Student: The target is a PPC domain-containing protein.

Target sequence: MITKEMKDAIFAQFDDGEDVMECYEKLAAQHKIKSAVILSGIGMVRGAKLGTFVKRAGNWEYEWETVSEPAELVSASGNIMQNPDGKLVVHIHAAIAGKDHIVHGGHLGAAKVCIKNVVFVKKVE

Starting binder: SLKYEKPFELMAELITLMAKNEDSERAQEIVDELDKNSTDALDDVMFKMFILMTSPKLPSDEQIEQYKETVRELLEELDAKENQ

Here is the predicted structure of the unmutated complex.
Amino acid sequence: MITKEMKDAIFAQFDDGEDVMECYEKLAAQHKIKSAVILSGIGMVRGAKLGTFVKRAGNWEYEWETVSEPAELVSASGNIMQNPDGKLVVHIHAAIAGKDHIVHGGHLGAAKVCIKNVVFVKKVE
Amino acid sequence: SLKYEKPFELMAELITLMAKNEDSERAQEIVDELDKNSTDALDDVMFKMFILMTSPKLPSDEQIEQYKETVRELLEELDAKENQ
Repeated sequence: MITKEMKDAIFAQFDDGEDVMECYEKLAAQHKIKSAVILSGIGMVRGAKLGTFVKRAGNWEYEWETVSEPAELVSASGNIMQNPDGKLVVHIHAAIAGKDHIVHGGHLGAAKVCIKNVVFVKKVE
Repeated sequence: SLKYEKPFELMAELITLMAKNEDSERAQEIVDELDKNSTDALDDVMFKMFILMTSPKLPSDEQIEQYKETVRELLEELDAKENQ
């Protein structure tokens, strides 16, 4: 990962084969983020685990799908928040598109970087 | 006129490493070196450089050289403004 904090945003480039969620956690730790908004996340991913909240027998629960094929990361948006106990929470919703250009989206649970991801983040502290 | 020659050499190496997705440890060392003596004006050039690097994903050697030329022009323009 390559990263720099600038006046108005934090830039990062995630390397091929890295874990996307771990990259956001490393980014946040390196720049001591307590709260931030993800302005832009684009590139390619593989093995994207996408969740949607569904109601089953009166209860809300996540239903997960994995898209194993490489796909365009059309958009990653969300936030990074440090809880009062010091634990970092990265919450991302992603839209991905494969060869057919059909968009699949949801809560991003996991992904691997394919080629690269390029990210801009803004601290809200 | 030599003020930005070293920053340009570092940014040109950084552009190559980022475009080829190679040696991110060396790339981060270059970022850290540029930060040691950075100004708001140099940071604005670096920001534009990062924007250039967001597309395409796998640039050609010609595109890489065009990125370096764009950064050189930005630094030359900055140097010219500072000498007026």

All structures and effects on binding here are a prediction model's presumably reasonable guesses, not measurements.

The first design changes the binder's S to L at position 24 and T to I at position 54. What happens?

Tutor: The pair is predicted to be harmless, but no improvement. In helix 2, S24 hydrogen-bonds to target D15 and rests against I2; leucine cannot make that bond and lies against target M1 and D15. In helix 3, I54 keeps target F120 and trades V118 for I42. Gains and losses may cancel. The starting binder remains the parent, the design that further changes build on.

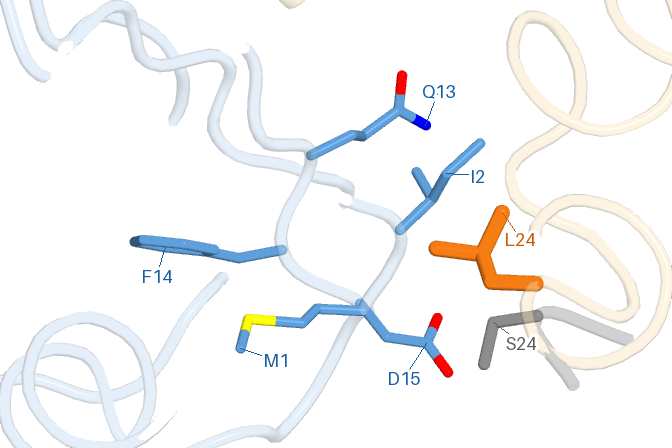
S to L at position 24 is shown near target M1, I2 and D15, with the old side chain gray, the new one orange and target residues blue. Throughout, dashed lines are the polar contacts of just the one model drawn; the text counts only contacts that most of the models share.

Student: What about A to W at position 27 and Q to T at position 28?

Tutor: Together they are predicted to be harmful. In the parent's helix 2, A27 touches target I2, and Q28 hydrogen-bonds to the backbone of target T3. The design has no reliable placement, so I can only infer that tryptophan is too bulky or threonine a poor fit.

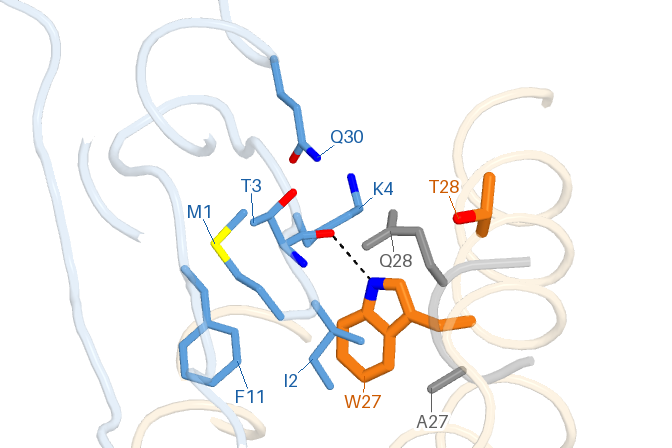
A to W at position 27 and Q to T at position 28 appear beside target I2 and T3.

Student: And S to Y at position 24, F to Y at position 50 and K to Y at position 57?

Tutor: This combination is predicted to be very harmful, and its bound arrangement is uncertain. Tyrosine may crowd the space S24 occupies by target I2 and D15, or add an unwelcome hydroxyl where F50 meets target K4, M6 and F11. The parent's loop residue K57 only grazes target K116.

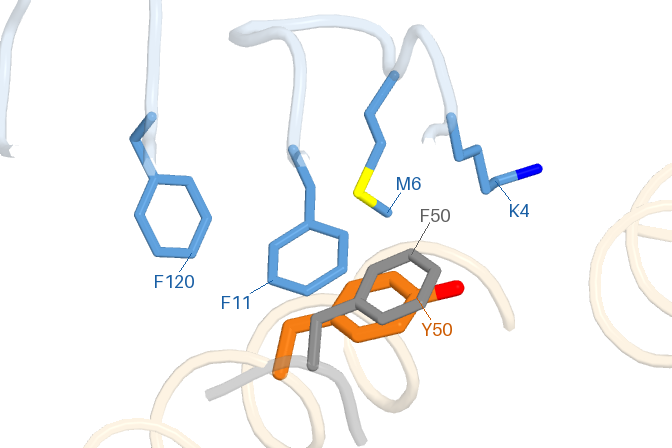
F to Y at position 50 is shown with target K4, M6 and F11.

Student: How do F to S at position 47 and F to M at position 50 fare?

Tutor: They are predicted to be helpful, and this design becomes the parent. Both sit in helix 3. S47 still touches target M6 but gives up F120, while M50 keeps target K4 and F11 and lets go of M6. Smaller or more flexible side chains may settle onto this largely hydrophobic patch more easily than two rings, though neither change can be credited alone.

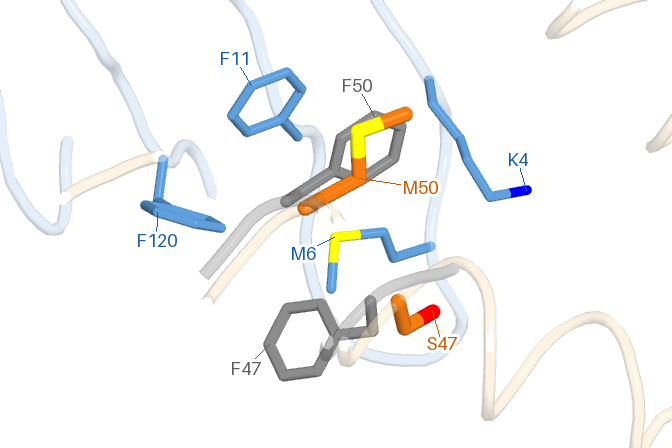
F to S at position 47 and F to M at position 50 appear with target K4, M6, F11 and F120.

Student: What follows from S to D at position 24 and Q to R at position 28?

Tutor: The prediction is that they are very harmful. D24 retains serine's hydrogen bond to the backbone of target M1, but puts a negative charge near target D15 and E18, which probably repel it. R28 also loses the bond to target T3 and only brushes target Q30.

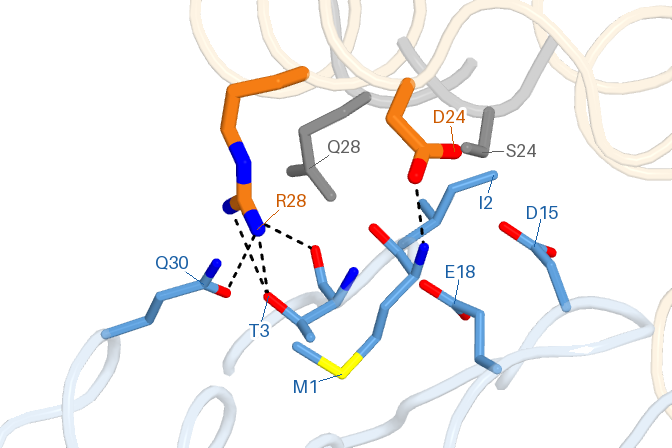
S to D at position 24 and Q to R at position 28 are drawn with target T3, D15, E18 and Q30.

Student: How about N to T at position 21, Q to W at position 28 and D to Y at position 43?

Tutor: These are predicted to be very harmful. In the parent, N21 and Q28 hydrogen-bond to the target backbone at I115 and T3, and D43 in helix 3 forms a salt bridge with target K4. No dependable complex emerges; disturbing these polar links together may cost too much.

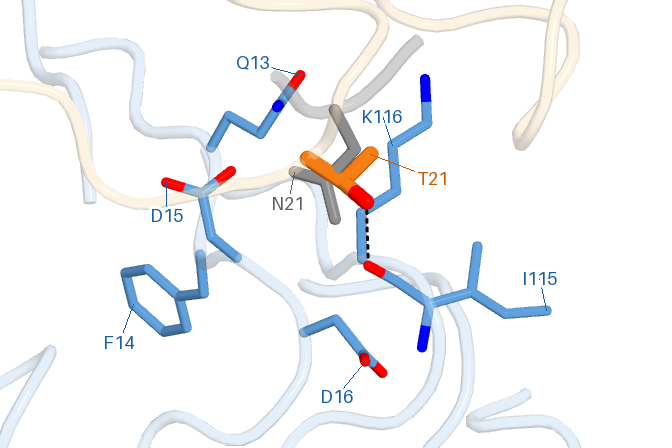
N to T at position 21 is shown near target D15, I115 and K116.

Student: What does K to Y at position 57 do alone?

Tutor: It is predicted to be harmless, with no gain, so the parent stays. In this parent, K57 lies along target G43 and M44 and pairs with E72. Tyrosine moves against target I115 and K116, with a backbone hydrogen bond to K116, which may compensate for the lost salt bridge.

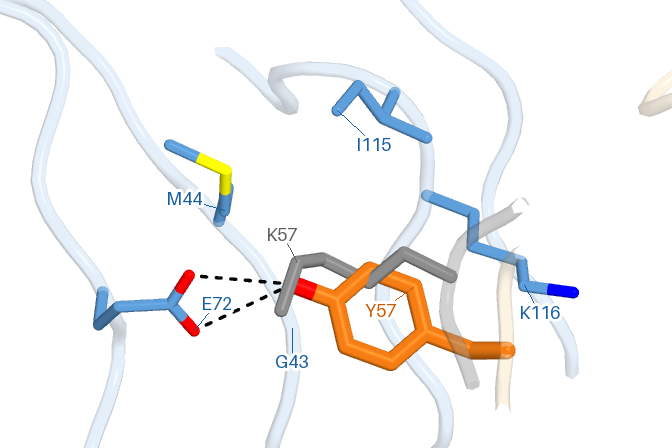
K to Y at position 57 appears among target M44, E72, I115 and K116.

Student: And V to W at position 31 with D to E at position 43?

Tutor: That pair is predicted to be very harmful. Both original residues meet target K4, V31 through packing and D43 through charge. The new arrangement is unclear, but a large ring could crowd the lysine, and a longer acid could misalign the salt bridge.

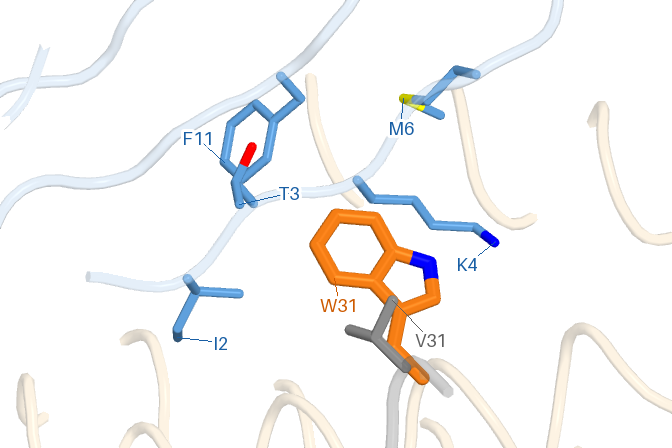
V to W at position 31 is shown beside target I2 and K4.

Student: What happens with N to Y at position 21?

Tutor: Tyrosine is predicted to be harmful at this loop position. It leans on target I115 and K116 in place of asparagine's hydrogen bond to the I115 backbone. Elsewhere, binder M18 loses its backbone bond to target Q13, and binder S24 leaves target I2, suggesting that the rigid ring displaces its neighbors.

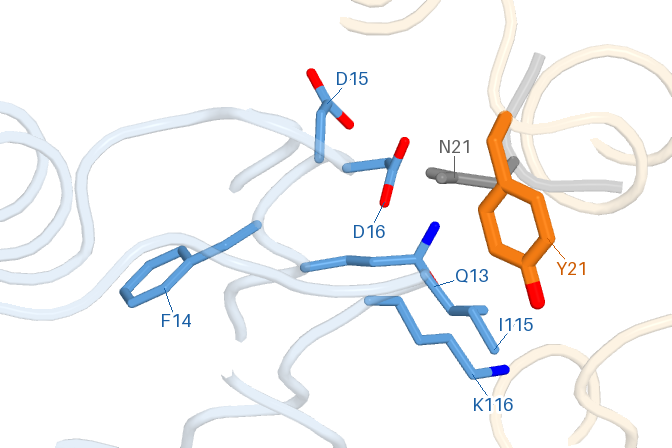
N to Y at position 21 is drawn with target Q13, I115 and K116.

Student: What of M to F at position 18, D to N at position 35 and K to Q at position 57?

Tutor: The set is predicted to be harmful. F18 in helix 1 still meets target I2 and F11, but loses the backbone bond to Q13. N35 reduces a salt bridge with target K4 to a hydrogen bond, Q57 finds no lasting partner, and binder L58 leaves target I115. Any of these losses could contribute.

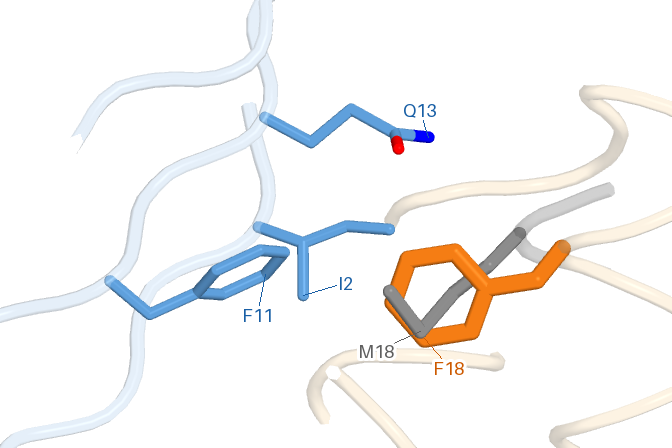
M to F at position 18 appears with target I2, F11 and Q13.

Student: How do S to Y at position 24, M to E at position 50 and T to V at position 54 turn out?

Tutor: They are predicted to be very harmful, leaving no trustworthy placement. Glutamate may bury a charge where M50 meets target F11, despite target K4 nearby. Tyrosine may again crowd target I2 and D15, while valine removes a hydroxyl beside target V118 and F120.

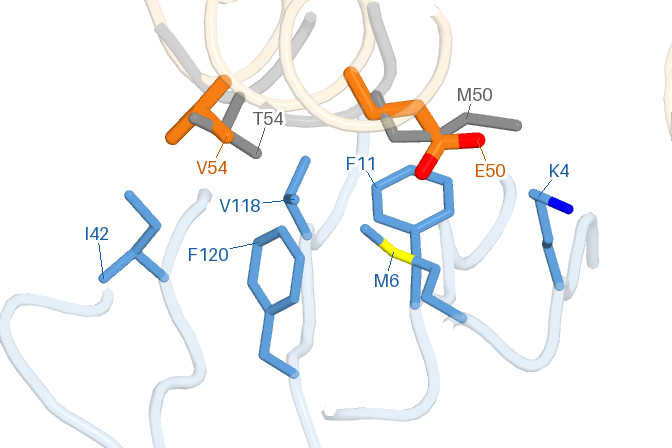
M to E at position 50 and T to V at position 54 are shown with target K4, F11, V118 and F120.

Student: And S to K at position 24, V to L at position 31 and K to P at position 57?

Tutor: These too are predicted to be very harmful. Without a reliable complex, the reasons are guesses: lysine and leucine need more room near target I2 and K4, and proline stiffens the loop while removing the charge that pairs with target E72.

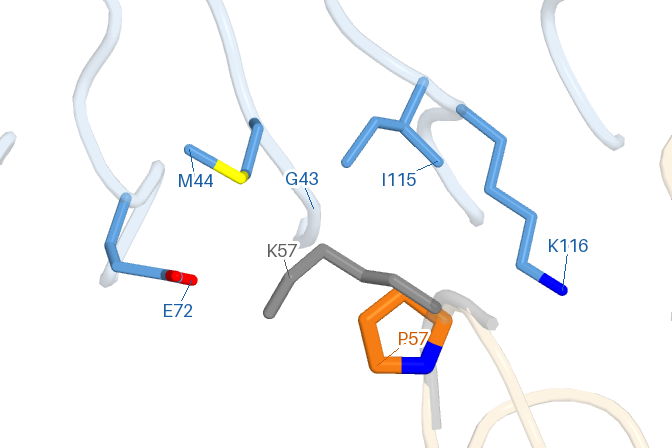
K to P at position 57 is drawn near target G43, M44 and E72.

Student: What about Q to R at position 28, K to Q at position 57 and L to R at position 58?

Tutor: Overall they are predicted to be harmless, and the parent stays. R28 trades target T3 for I2, while Q57 and R58 hardly reach the target. Binder N21 gains a backbone-to-backbone hydrogen bond with target D16, perhaps offsetting the losses. Tolerance of R28 here points toward D24 as the trouble in their earlier pairing.

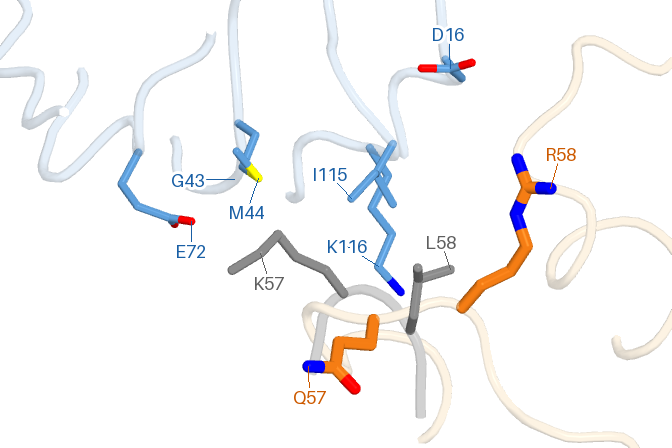
K to Q at position 57 and L to R at position 58 appear with target D16, E72, I115 and K116.

Student: How does N to L at position 21 fare?

Tutor: This single change is predicted to be very harmful. Leucine's side chain cannot hydrogen-bond to the backbone of target I115, and its branched shape may fit too poorly to compensate. The binder's placement is too uncertain to check that.

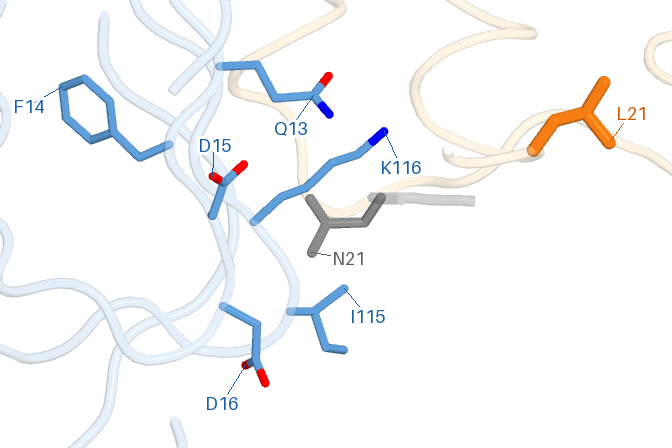
N to L at position 21 is laid onto the parent's pose near target I115 and K116.

Student: And N to M at position 21?

Tutor: Methionine is predicted to be helpful and is carried forward into a new parent. It also gives up the hydrogen bond, but nestles against target I115 and K116. Binder M50 gains target M6, and binder T54 shifts from target F120 to F11. Tyrosine at 21 reaches the same partners, so the difference may lie in methionine's slim, flexible chain.

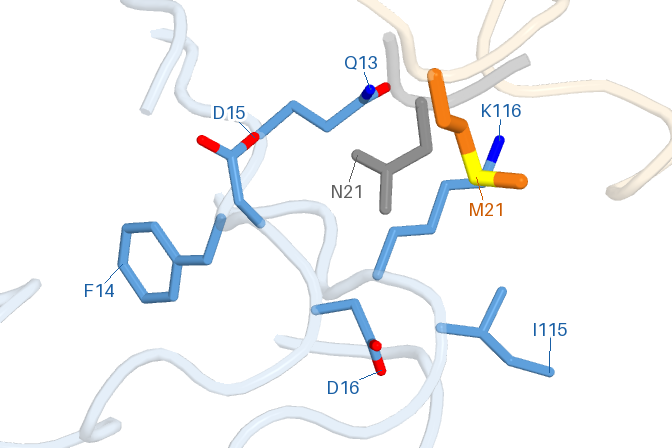
N to M at position 21 is shown beside target I115 and K116.

Student: What comes of M to Q at position 18, S to Q at position 55 and D to E at position 61?

Tutor: They are predicted to be helpful, and all three join the parent. Where M18 touches target F11, Q18 meets target I2 and hydrogen-bonds to Q13 through both backbone and side chain. Binder I51 gains target F11, and binder T54 gains a backbone bond to target K116. Positions 55 and 61, in helices 3 and 4, make no lasting contact before or after. The new bonds offer a plausible explanation, but no change is isolated.

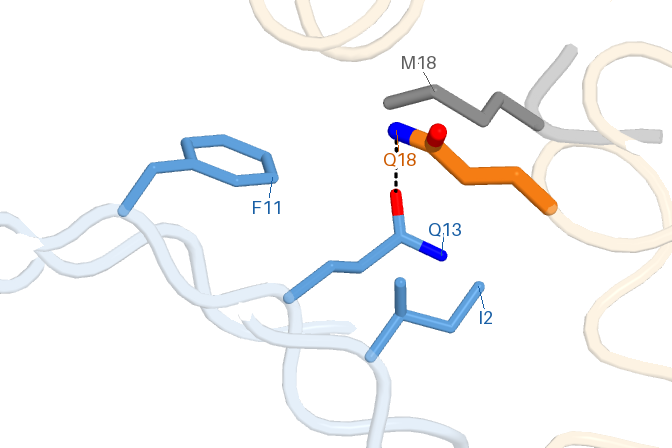
M to Q at position 18 is drawn with target I2, F11 and Q13.

Student: How about I to Y at position 51, M to H at position 53 and K to I at position 57?

Tutor: The combination is predicted to be very harmful, with no dependable bound structure. The parent's I51 sits among target M6, F11 and F120, where tyrosine may be too large. M53 only skims target K116, while replacing K57 removes the salt bridge to target E72.

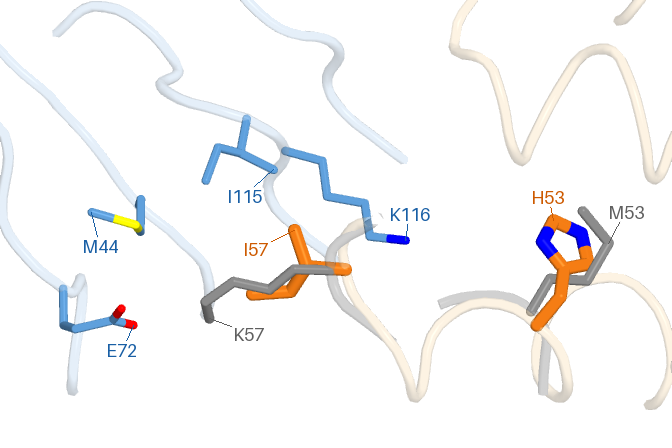
M to H at position 53 and K to I at position 57 appear near target M44, E72 and K116.

Student: What does L to V at position 58 do?

Tutor: It is predicted to be harmful. Leucine reaches from the loop to target I115, and valine is apparently too short. Binder Q18 also loses target I2 and its backbone bond to Q13. Since arginine at 58 is tolerated in an earlier combination, the lost I115 contact may not be the whole explanation.

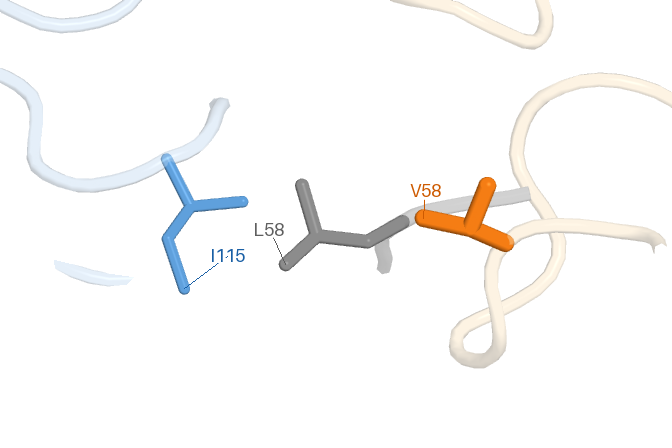
L to V at position 58 is shown with target I115.

Student: Which design is best overall?

Tutor: The parent carrying Q18, M21, S47, M50, Q55 and E61, which is predicted to be far better than the start.

Its sequence: SLKYEKPFELMAELITLQAKMEDSERAQEIVDELDKNSTDALDDVMSKMMILMTQPKLPSEEQIEQYKETVRELLEELDAKENQ

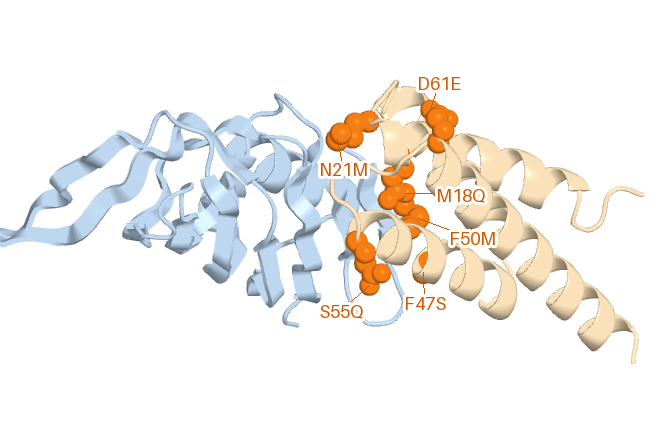
The whole complex shows the target in pale blue and the binder in pale orange, with side chains that differ from the start as orange spheres.

Student: So what does this target want from a binder?

Tutor: The predictions favor modest or flexible side chains over the target's hydrophobic M6, F11, V118 and F120, supplied by binder S47, M50, I51 and T54. They favor surrounding target K4 with binder acids D35 and D43 and the nonpolar V31 and M46. Binder glutamines 18 and 28 provide hydrogen bonds to target Q13 and T3. Near target I115, methionine is preferred at 21 and leucine over valine at 58, while 57 can trade its salt bridge for other contacts.

They disfavor leucine or tyrosine at 21. Less certainly, because these changes come in combinations, they also disfavor a charge or large ring at 24, an acid at 50, and bulky aromatics at 27, 28, 31, 43, 50 or 51.